Designing a nanobody against a DUF5666 domain-containing protein

The target is a DUF5666 domain-containing protein from a Vulcanimicrobiota bacterium, possibly one domain of the full protein.

Target sequence: MKRSFFLLSAMLALAPSALWAHPSHTLSFSGRLVGIHYQQPSIDVRVGAKTLEVRVTPNTSIQRSGVFATLASLRLGDRVEVLAARSGKMLVAQSISAH

The site is mostly beta strand, mixing polar and hydrophobic side chains, with a loop and some helix alongside. The binder is a 119-residue nanobody that meets it with all three CDR loops and part of its framework.

Starting design: QVQLVESGGGLVQAGGSLRLSCAASGYTSSINLMGWYRQAPGKERELVAGIFLRGGGTYYADSVKGRFTISRDNAKNTVYLQMNSLKPEDTAVYYCAAILGVGDSGPYWGQGTQVTVSS

Modelled complex:
């Protein structure tokens, strides 16, 4: 579990880290890198007519042209393949392979 | 409607090797990534290795980097996991997975193959 979110109340049912890694919520897609947000951090990937925001974490594996890389090595316009886990409406990248 | 059939598991001594195979059939055109997950008793299923079918990029969990290699047969819908330098902590059921895109059902899972590494 990389992220827990608490707000009061009463209630509580925390979503543990297993949510981020749960394999039944995993998907893969490819598209064009159209945004990079270093503060989140996240990327925006255009897939057909949609743009998907994908969060990046310290555990996200990033490669560019087959070489290990960091988020700073990606360029707008790269074609990217993404393996992500869905958590609610959020996508969290497990792997990003750019070309 | 994707079927996955794993093979190649078994019992092996620490330091040994095994090669897992996974053949995909059915409506395979929507598969974007094929990979291997593993689940040890009492633990959550974890992604071990994956390969993007269009671009060929690979992913490996840190615990297996340098020891495991995922590959595919370009002429078949088959992926392989070569597992070298096996350790007792690699003991698990290994599941082949087919990972689909946004809006599709899935992932699809094989029935799993047991890998047991004795010291």
């Amino acid at each position: 579990m990389k992220r827990s979110f608490f707000l009061l109340s009463a209630m509580l049912a925390l979503a543990p880290s297993a949510l981020w890694a749960h394999p039944s919520h995993t998907l893969s897609f490819s598209g064009r890198l159209v945004g990079i947000h270093y503060q989140q951090p996240s990327i925006d990937v255009r897939v057909g007519a949609k743009t998907l925001e994908v969060r990046v974490t310290p555990n996200t594996s990033i490669q560019r042209s087959g070489v290990f890389a960091t988020l700073a090595s990606l360029r707008l316009g790269d074609r990217v393949e993404v393996l992500a886990a869905r958590s609610g409406k959020m996508l969290v990248a497990q792997s990003i392979s750019a070309h | 409607q994707v079927q996955l059939v794993e093979s190649g598991g078994g019992l092996v001594q620490a330091g040994g090797s095994l090669r897992l195979s996974c053949a995909a059939s059915g409506y395979t055109s929507s598969i974007n990534l094929m990979g291997w997950y593993r689940q040890a008793p009492g633990k959550e299923r974890e992604l071990v290795a994956g390969i993007f079918l269009r671009g060929g990029g690979t992913y490996y969990a840190d615990s297996v980097k340098g020891r495991f290699t995922i590959s595919r047969d370009n002429a078949k819908n088959t992926v392989y996991l070569q597992m070298n330098s096996l350790k007792p902590e690699d003991t698990a059921v290994y599941y082949c997975a087919a990972i689909l895109g946004v809006g599709d059902s899935g992932p699809y899972w094989g029935q799993g193959t047991q890998v047991t590494v004795s010291s």

Numbering is sequential along each chain and follows no antibody scheme. At the start, CDR1 touches target Ser28 and Leu83, CDR2 lies across the target strands bearing Gln63, Glu81 and Ser95, and CDR3 follows target Ser24 to Phe29. All structures and outcomes here come from computation, not experiment.

1. The first mutant changes binder glycine 57 to serine in CDR2, where the glycine only grazes target Glu81 and Ser97. Given this edit, the model expects improved binding. Ser57 hydrogen bonds to target Ser97 and His99, while binder Phe52 loses contact with Ser97. A small hydroxyl side chain seems to suit this polar patch. The edit is carried forward in the best design so far.

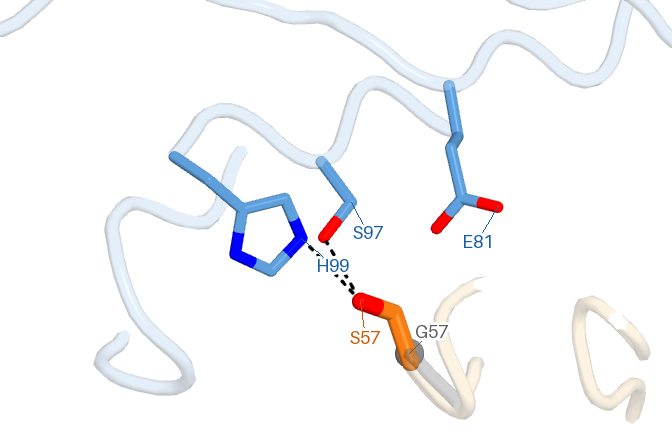
Glycine 57 to serine, with the old residue gray, the new one orange, and target Glu81, Ser97 and His99 blue. Only one of the repeated predictions is pictured each time, with dashes for its possible hydrogen bonds; a bond that most other predictions lack is treated as absent in the text.

2. Changing binder serine 57 to arginine replaces the partner of target Ser97 and His99. The predicted effect on binding is strongly unfavorable. No reliable pose emerges, perhaps because arginine is too long for the space serine occupies.

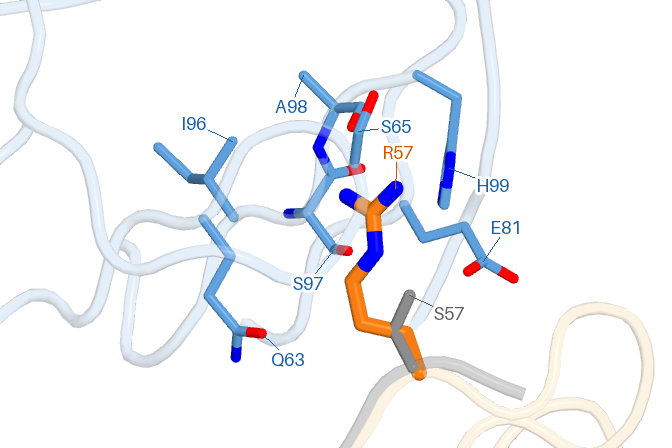
Serine 57 to arginine, overlaid on the earlier pose near target Glu81, Ser97 and His99.

3. Changing binder phenylalanine 52 to methionine replaces a CDR2 ring that lies against target Glu81, Val82 and Leu83. Owing to this edit, the modelled complex weakens greatly. The binder cannot be placed with confidence. Methionine is hydrophobic too, but its flexible chain probably covers the strand less well than a flat ring.

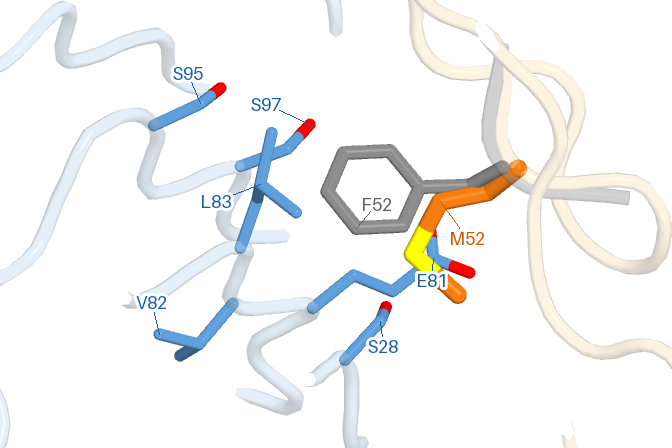
Phenylalanine 52 to methionine, overlaid on the earlier pose near target Glu81, Val82 and Leu83.

4. In CDR3, the edit is binder proline 107 to glutamate, where the proline rests against target Ser24. The model expects greatly diminished binding. It settles on no clear arrangement, and either the lost backbone rigidity or the added charge could be responsible.

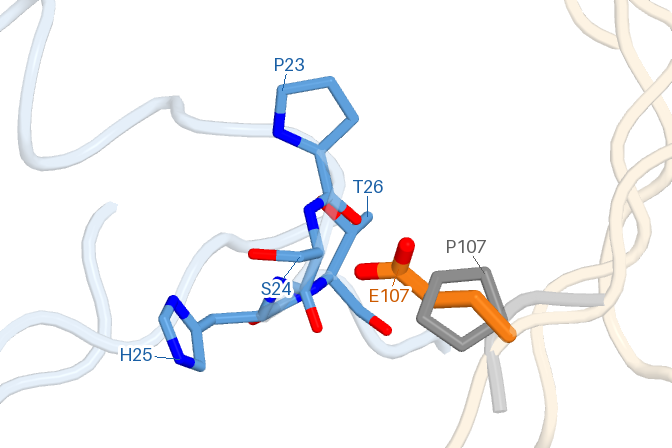
Proline 107 to glutamate, overlaid on the earlier pose near target Pro23 to Thr26.

5. Changing binder isoleucine 99 to leucine reshapes a CDR3 side chain that contacts target Thr26, Leu27 and Ser28. The computed effect on binding is unfavorable. Leu99 keeps Thr26 and Ser28 but loses Leu27. Nearby packing rearranges, and the backbone hydrogen bond between binder Leu100 and target Ser28 disappears. Moving the side chain's branch point apparently alters how CDR3 sits along the strand.

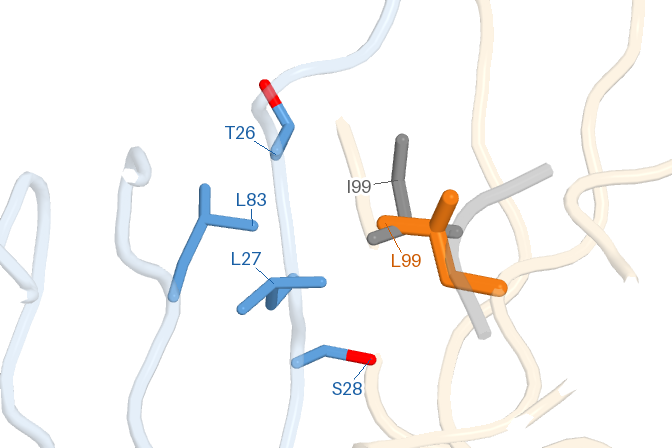
Isoleucine 99 to leucine, with target Thr26, Leu27, Ser28 and Leu83.

6. This mutant changes binder glycine 101 to asparagine, where CDR3 brushes target Leu27 and Ser28. With this edit, the complex is predicted to weaken sharply. Asn101 finds no lasting contact, and binder Asn32 and Leu100 both lose their hydrogen bonds to the backbone of target Ser28, although binder Leu47 gains contact with target Leu83. Glycine may permit a loop shape that those bonds need.

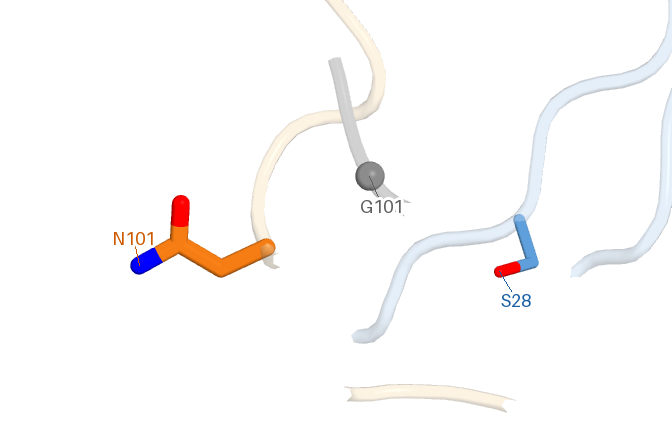
Glycine 101 to asparagine, with target Ser28.

7. Changing binder serine 57 to glutamine puts an amide in place of the hydroxyl that bonds to target Ser97 and His99. The model expects much poorer binding. No dependable pose results. Glutamine can also form hydrogen bonds, so its extra length is the likelier problem.

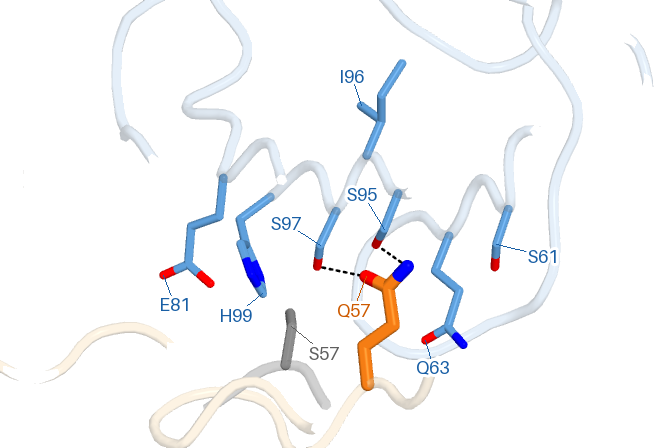
Serine 57 to glutamine, with target Gln63, Glu81, Ser97 and His99.

8. Changing binder tyrosine 59 to serine removes a CDR2 ring that leans on target Ser61 and Ser95. The predicted effect on binding is unfavorable. Ser59 hydrogen bonds to target Ser95, binder Leu47 reaches target Leu83, and binder Tyr37 leaves target Pro23. The new bond seemingly does not repay the lost aromatic packing.

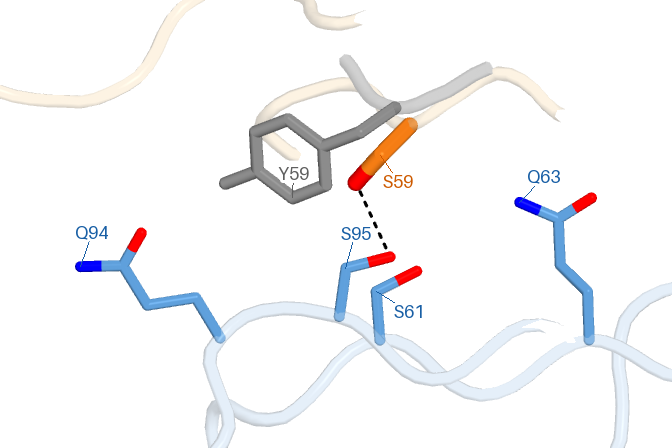
Tyrosine 59 to serine, with target Ser61, Gln63, Gln94 and Ser95.

9. Here the edit is binder glycine 106 to serine, at a CDR3 position in faint contact with target Ser24. As a result, the modelled complex weakens greatly. Ser106 makes the same faint contact, while binder Val102 loses target Leu27. These small changes do not explain so large a drop.

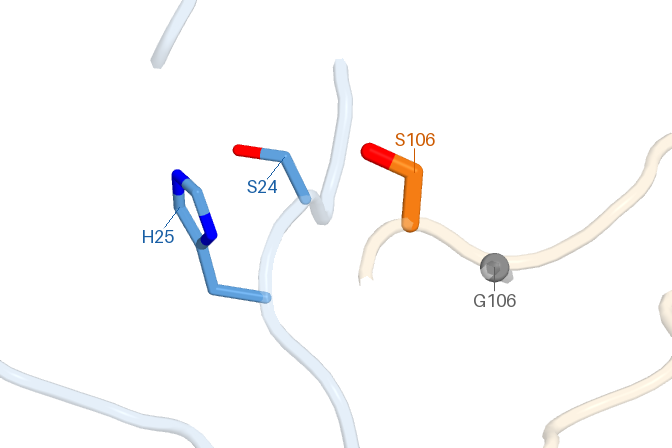
Glycine 106 to serine, with target Ser24 and His25.

10. This mutant changes binder glycine 55 to aspartate, where the CDR2 backbone hydrogen bonds to target Glu81. Given this edit, binding is expected to be greatly diminished. The binder's placement becomes uncertain. Aspartate may repel Glu81, or disfavor a turn that glycine allows.

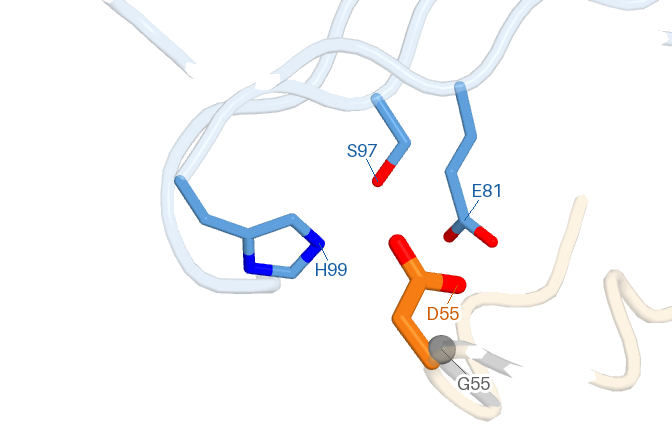
Glycine 55 to aspartate, overlaid on the earlier pose near target Glu81, Ser97 and His99.

11. Changing binder phenylalanine 52 to serine swaps the ring on target Glu81, Val82 and Leu83 for a small polar group. The computed effect on binding is very unfavorable. As with methionine, no convincing pose appears, which suggests a need for the ring's broad surface.

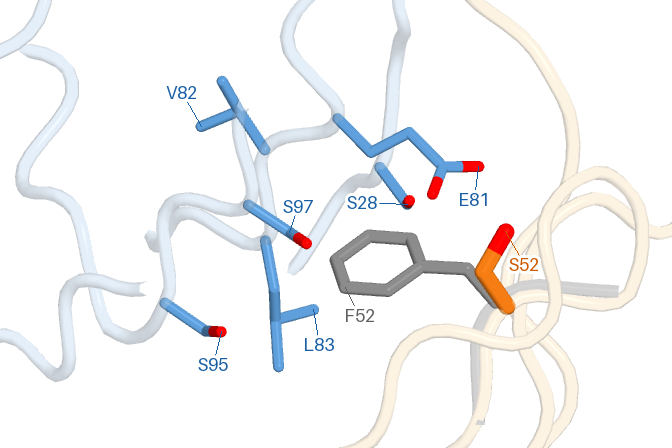
Phenylalanine 52 to serine, overlaid on the earlier pose near target Glu81, Val82 and Leu83.

12. Changing binder glycine 106 to glutamate adds a charged side chain where CDR3 skims target Ser24. Owing to this edit, the predicted complex is far weaker. Its geometry is unresolved. Since neutral serine also fares badly, the loop may need glycine's small size or flexibility.

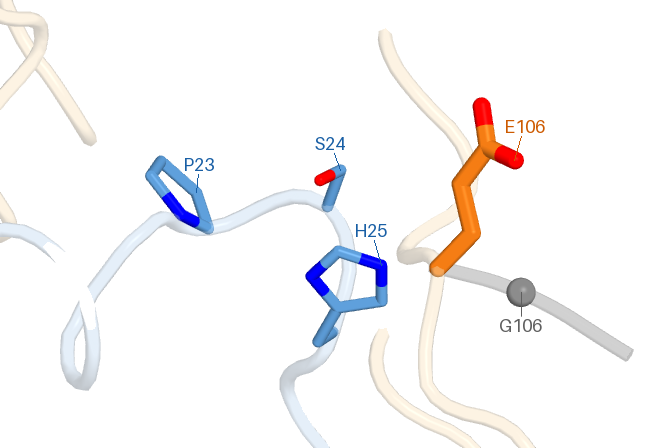
Glycine 106 to glutamate, overlaid on the earlier pose near target Pro23, Ser24 and His25.

13. Changing binder proline 107 to glycine removes the ring that touches target Ser24. The model expects sharply diminished binding. It offers no trustworthy pose. Glycine adds neither charge nor bulk, so the loss of proline itself is the probable cause.

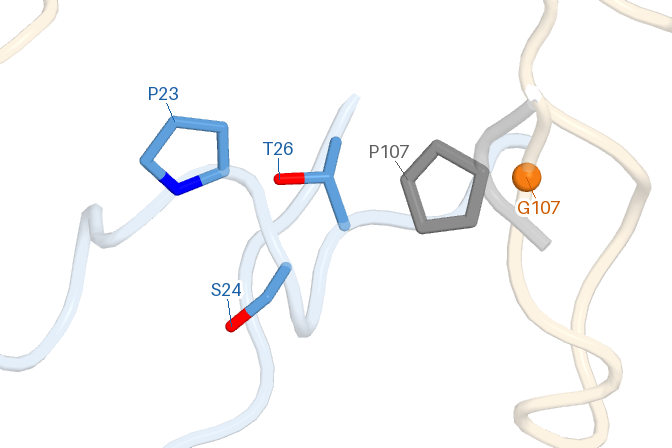
Proline 107 to glycine, overlaid on the earlier pose near target Pro23, Ser24 and Thr26.

14. Changing binder isoleucine 99 to threonine keeps a beta-branched side chain against target Thr26, Leu27 and Ser28. The predicted effect on binding is strongly unfavorable. No contacts can be assigned with confidence. Together with the leucine mutant, this suggests that both isoleucine's shape and its hydrophobic bulk matter.

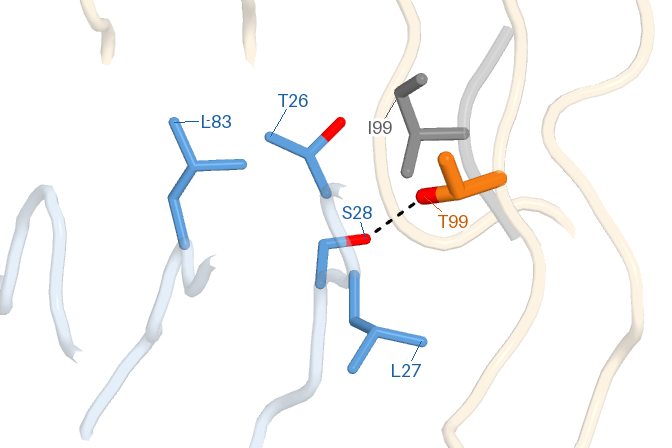
Isoleucine 99 to threonine, with target Thr26, Leu27, Ser28 and Leu83.

15. This mutant changes binder proline 107 to glutamine, replacing the ring beside target Ser24 with a neutral polar chain. With this edit, the modelled complex weakens severely. Again the pose is uncertain. Similar results from charged, neutral and minimal replacements suggest that proline holds CDR3 in shape.

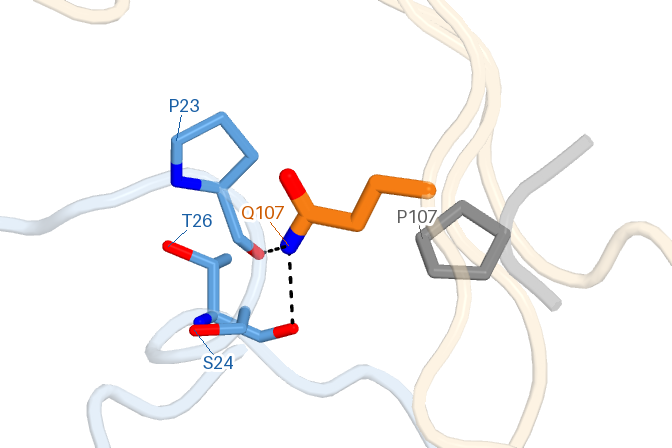
Proline 107 to glutamine, with target Pro23, Ser24 and Thr26.

16. Changing binder serine 57 to histidine puts a polar ring where serine bonds to target Ser97 and His99. The model expects greatly diminished binding. His57 lies against both residues but hydrogen bonds only to His99. Like arginine and glutamine, it is probably too large to reproduce serine's geometry.

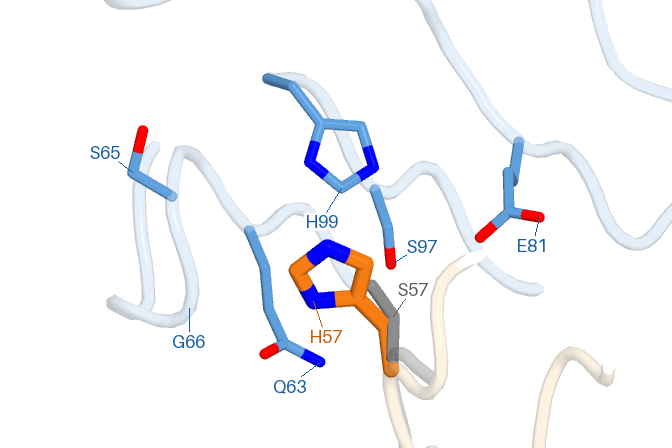
Serine 57 to histidine, with target Gln63, Glu81, Ser97 and His99.

17. Changing binder leucine 33 to phenylalanine enlarges a CDR1 side chain that contacts target Leu83. The predicted effect on binding is favorable. Phe33 still meets Leu83. Elsewhere, binder Arg45 gains contact with target Ala21, while binder Tyr37 and Pro107 lose target Pro23 and Ser24, respectively. The ring may fill the space better and shift the binder a little, though the contacts do not settle this. The edit is kept.

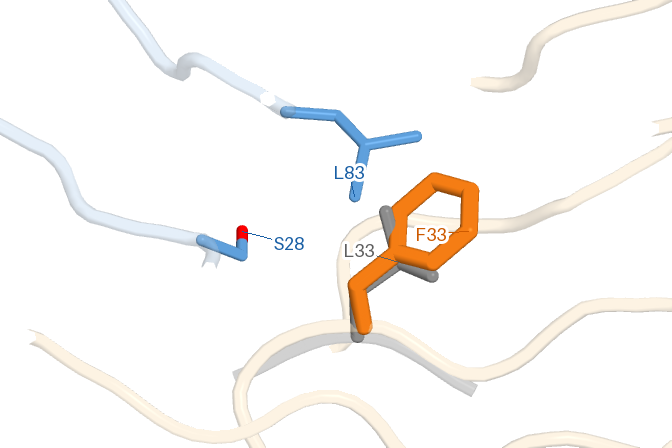
Leucine 33 to phenylalanine, with target Ser28 and Leu83.

The best design overall combines glycine 57 to serine with leucine 33 to phenylalanine. It is predicted to bind far better than the starting design, and its interface is modelled with confidence.

Final design: QVQLVESGGGLVQAGGSLRLSCAASGYTSSINFMGWYRQAPGKERELVAGIFLRGGSTYYADSVKGRFTISRDNAKNTVYLQMNSLKPEDTAVYYCAAILGVGDSGPYWGQGTQVTVSS

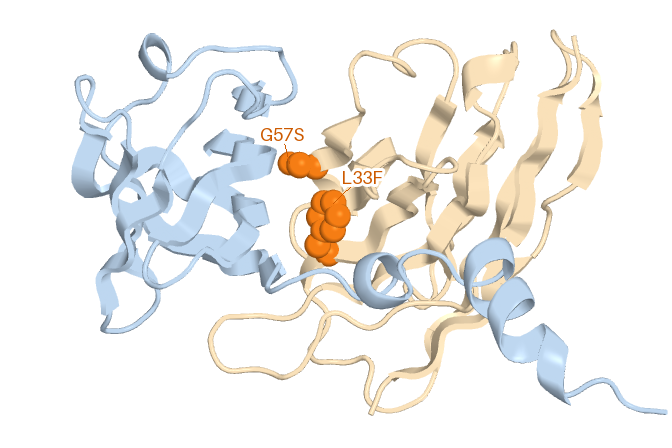
The whole final complex, with the target pale blue, the binder pale orange, and the edited side chains Phe33 and Ser57 as orange spheres.

The predictions favor a binder that covers target Leu83 with aromatic rings at binder positions 33 and 52 and with isoleucine at 99, which also spans target Thr26 to Ser28. They favor hydrogen bonds from binder Asn32 and the Leu100 backbone to the backbone of target Ser28. At binder position 57 they favor a small hydroxyl side chain: in the final design, serine bonds to target Glu81, Ser97 and His99. Binder Tyr59 adds aromatic packing on target Ser61, and binder Val102, though never varied, supplies hydrophobic contact with target Leu27 and Phe29.

On the binder, the predictions argue against large side chains at 57, removing the rings at 52 or 59, and even similar replacements for Ile99. They also favor keeping Gly55, Gly101, Gly106 and Pro107, which make limited contact with the target but probably shape the loops that carry the interface.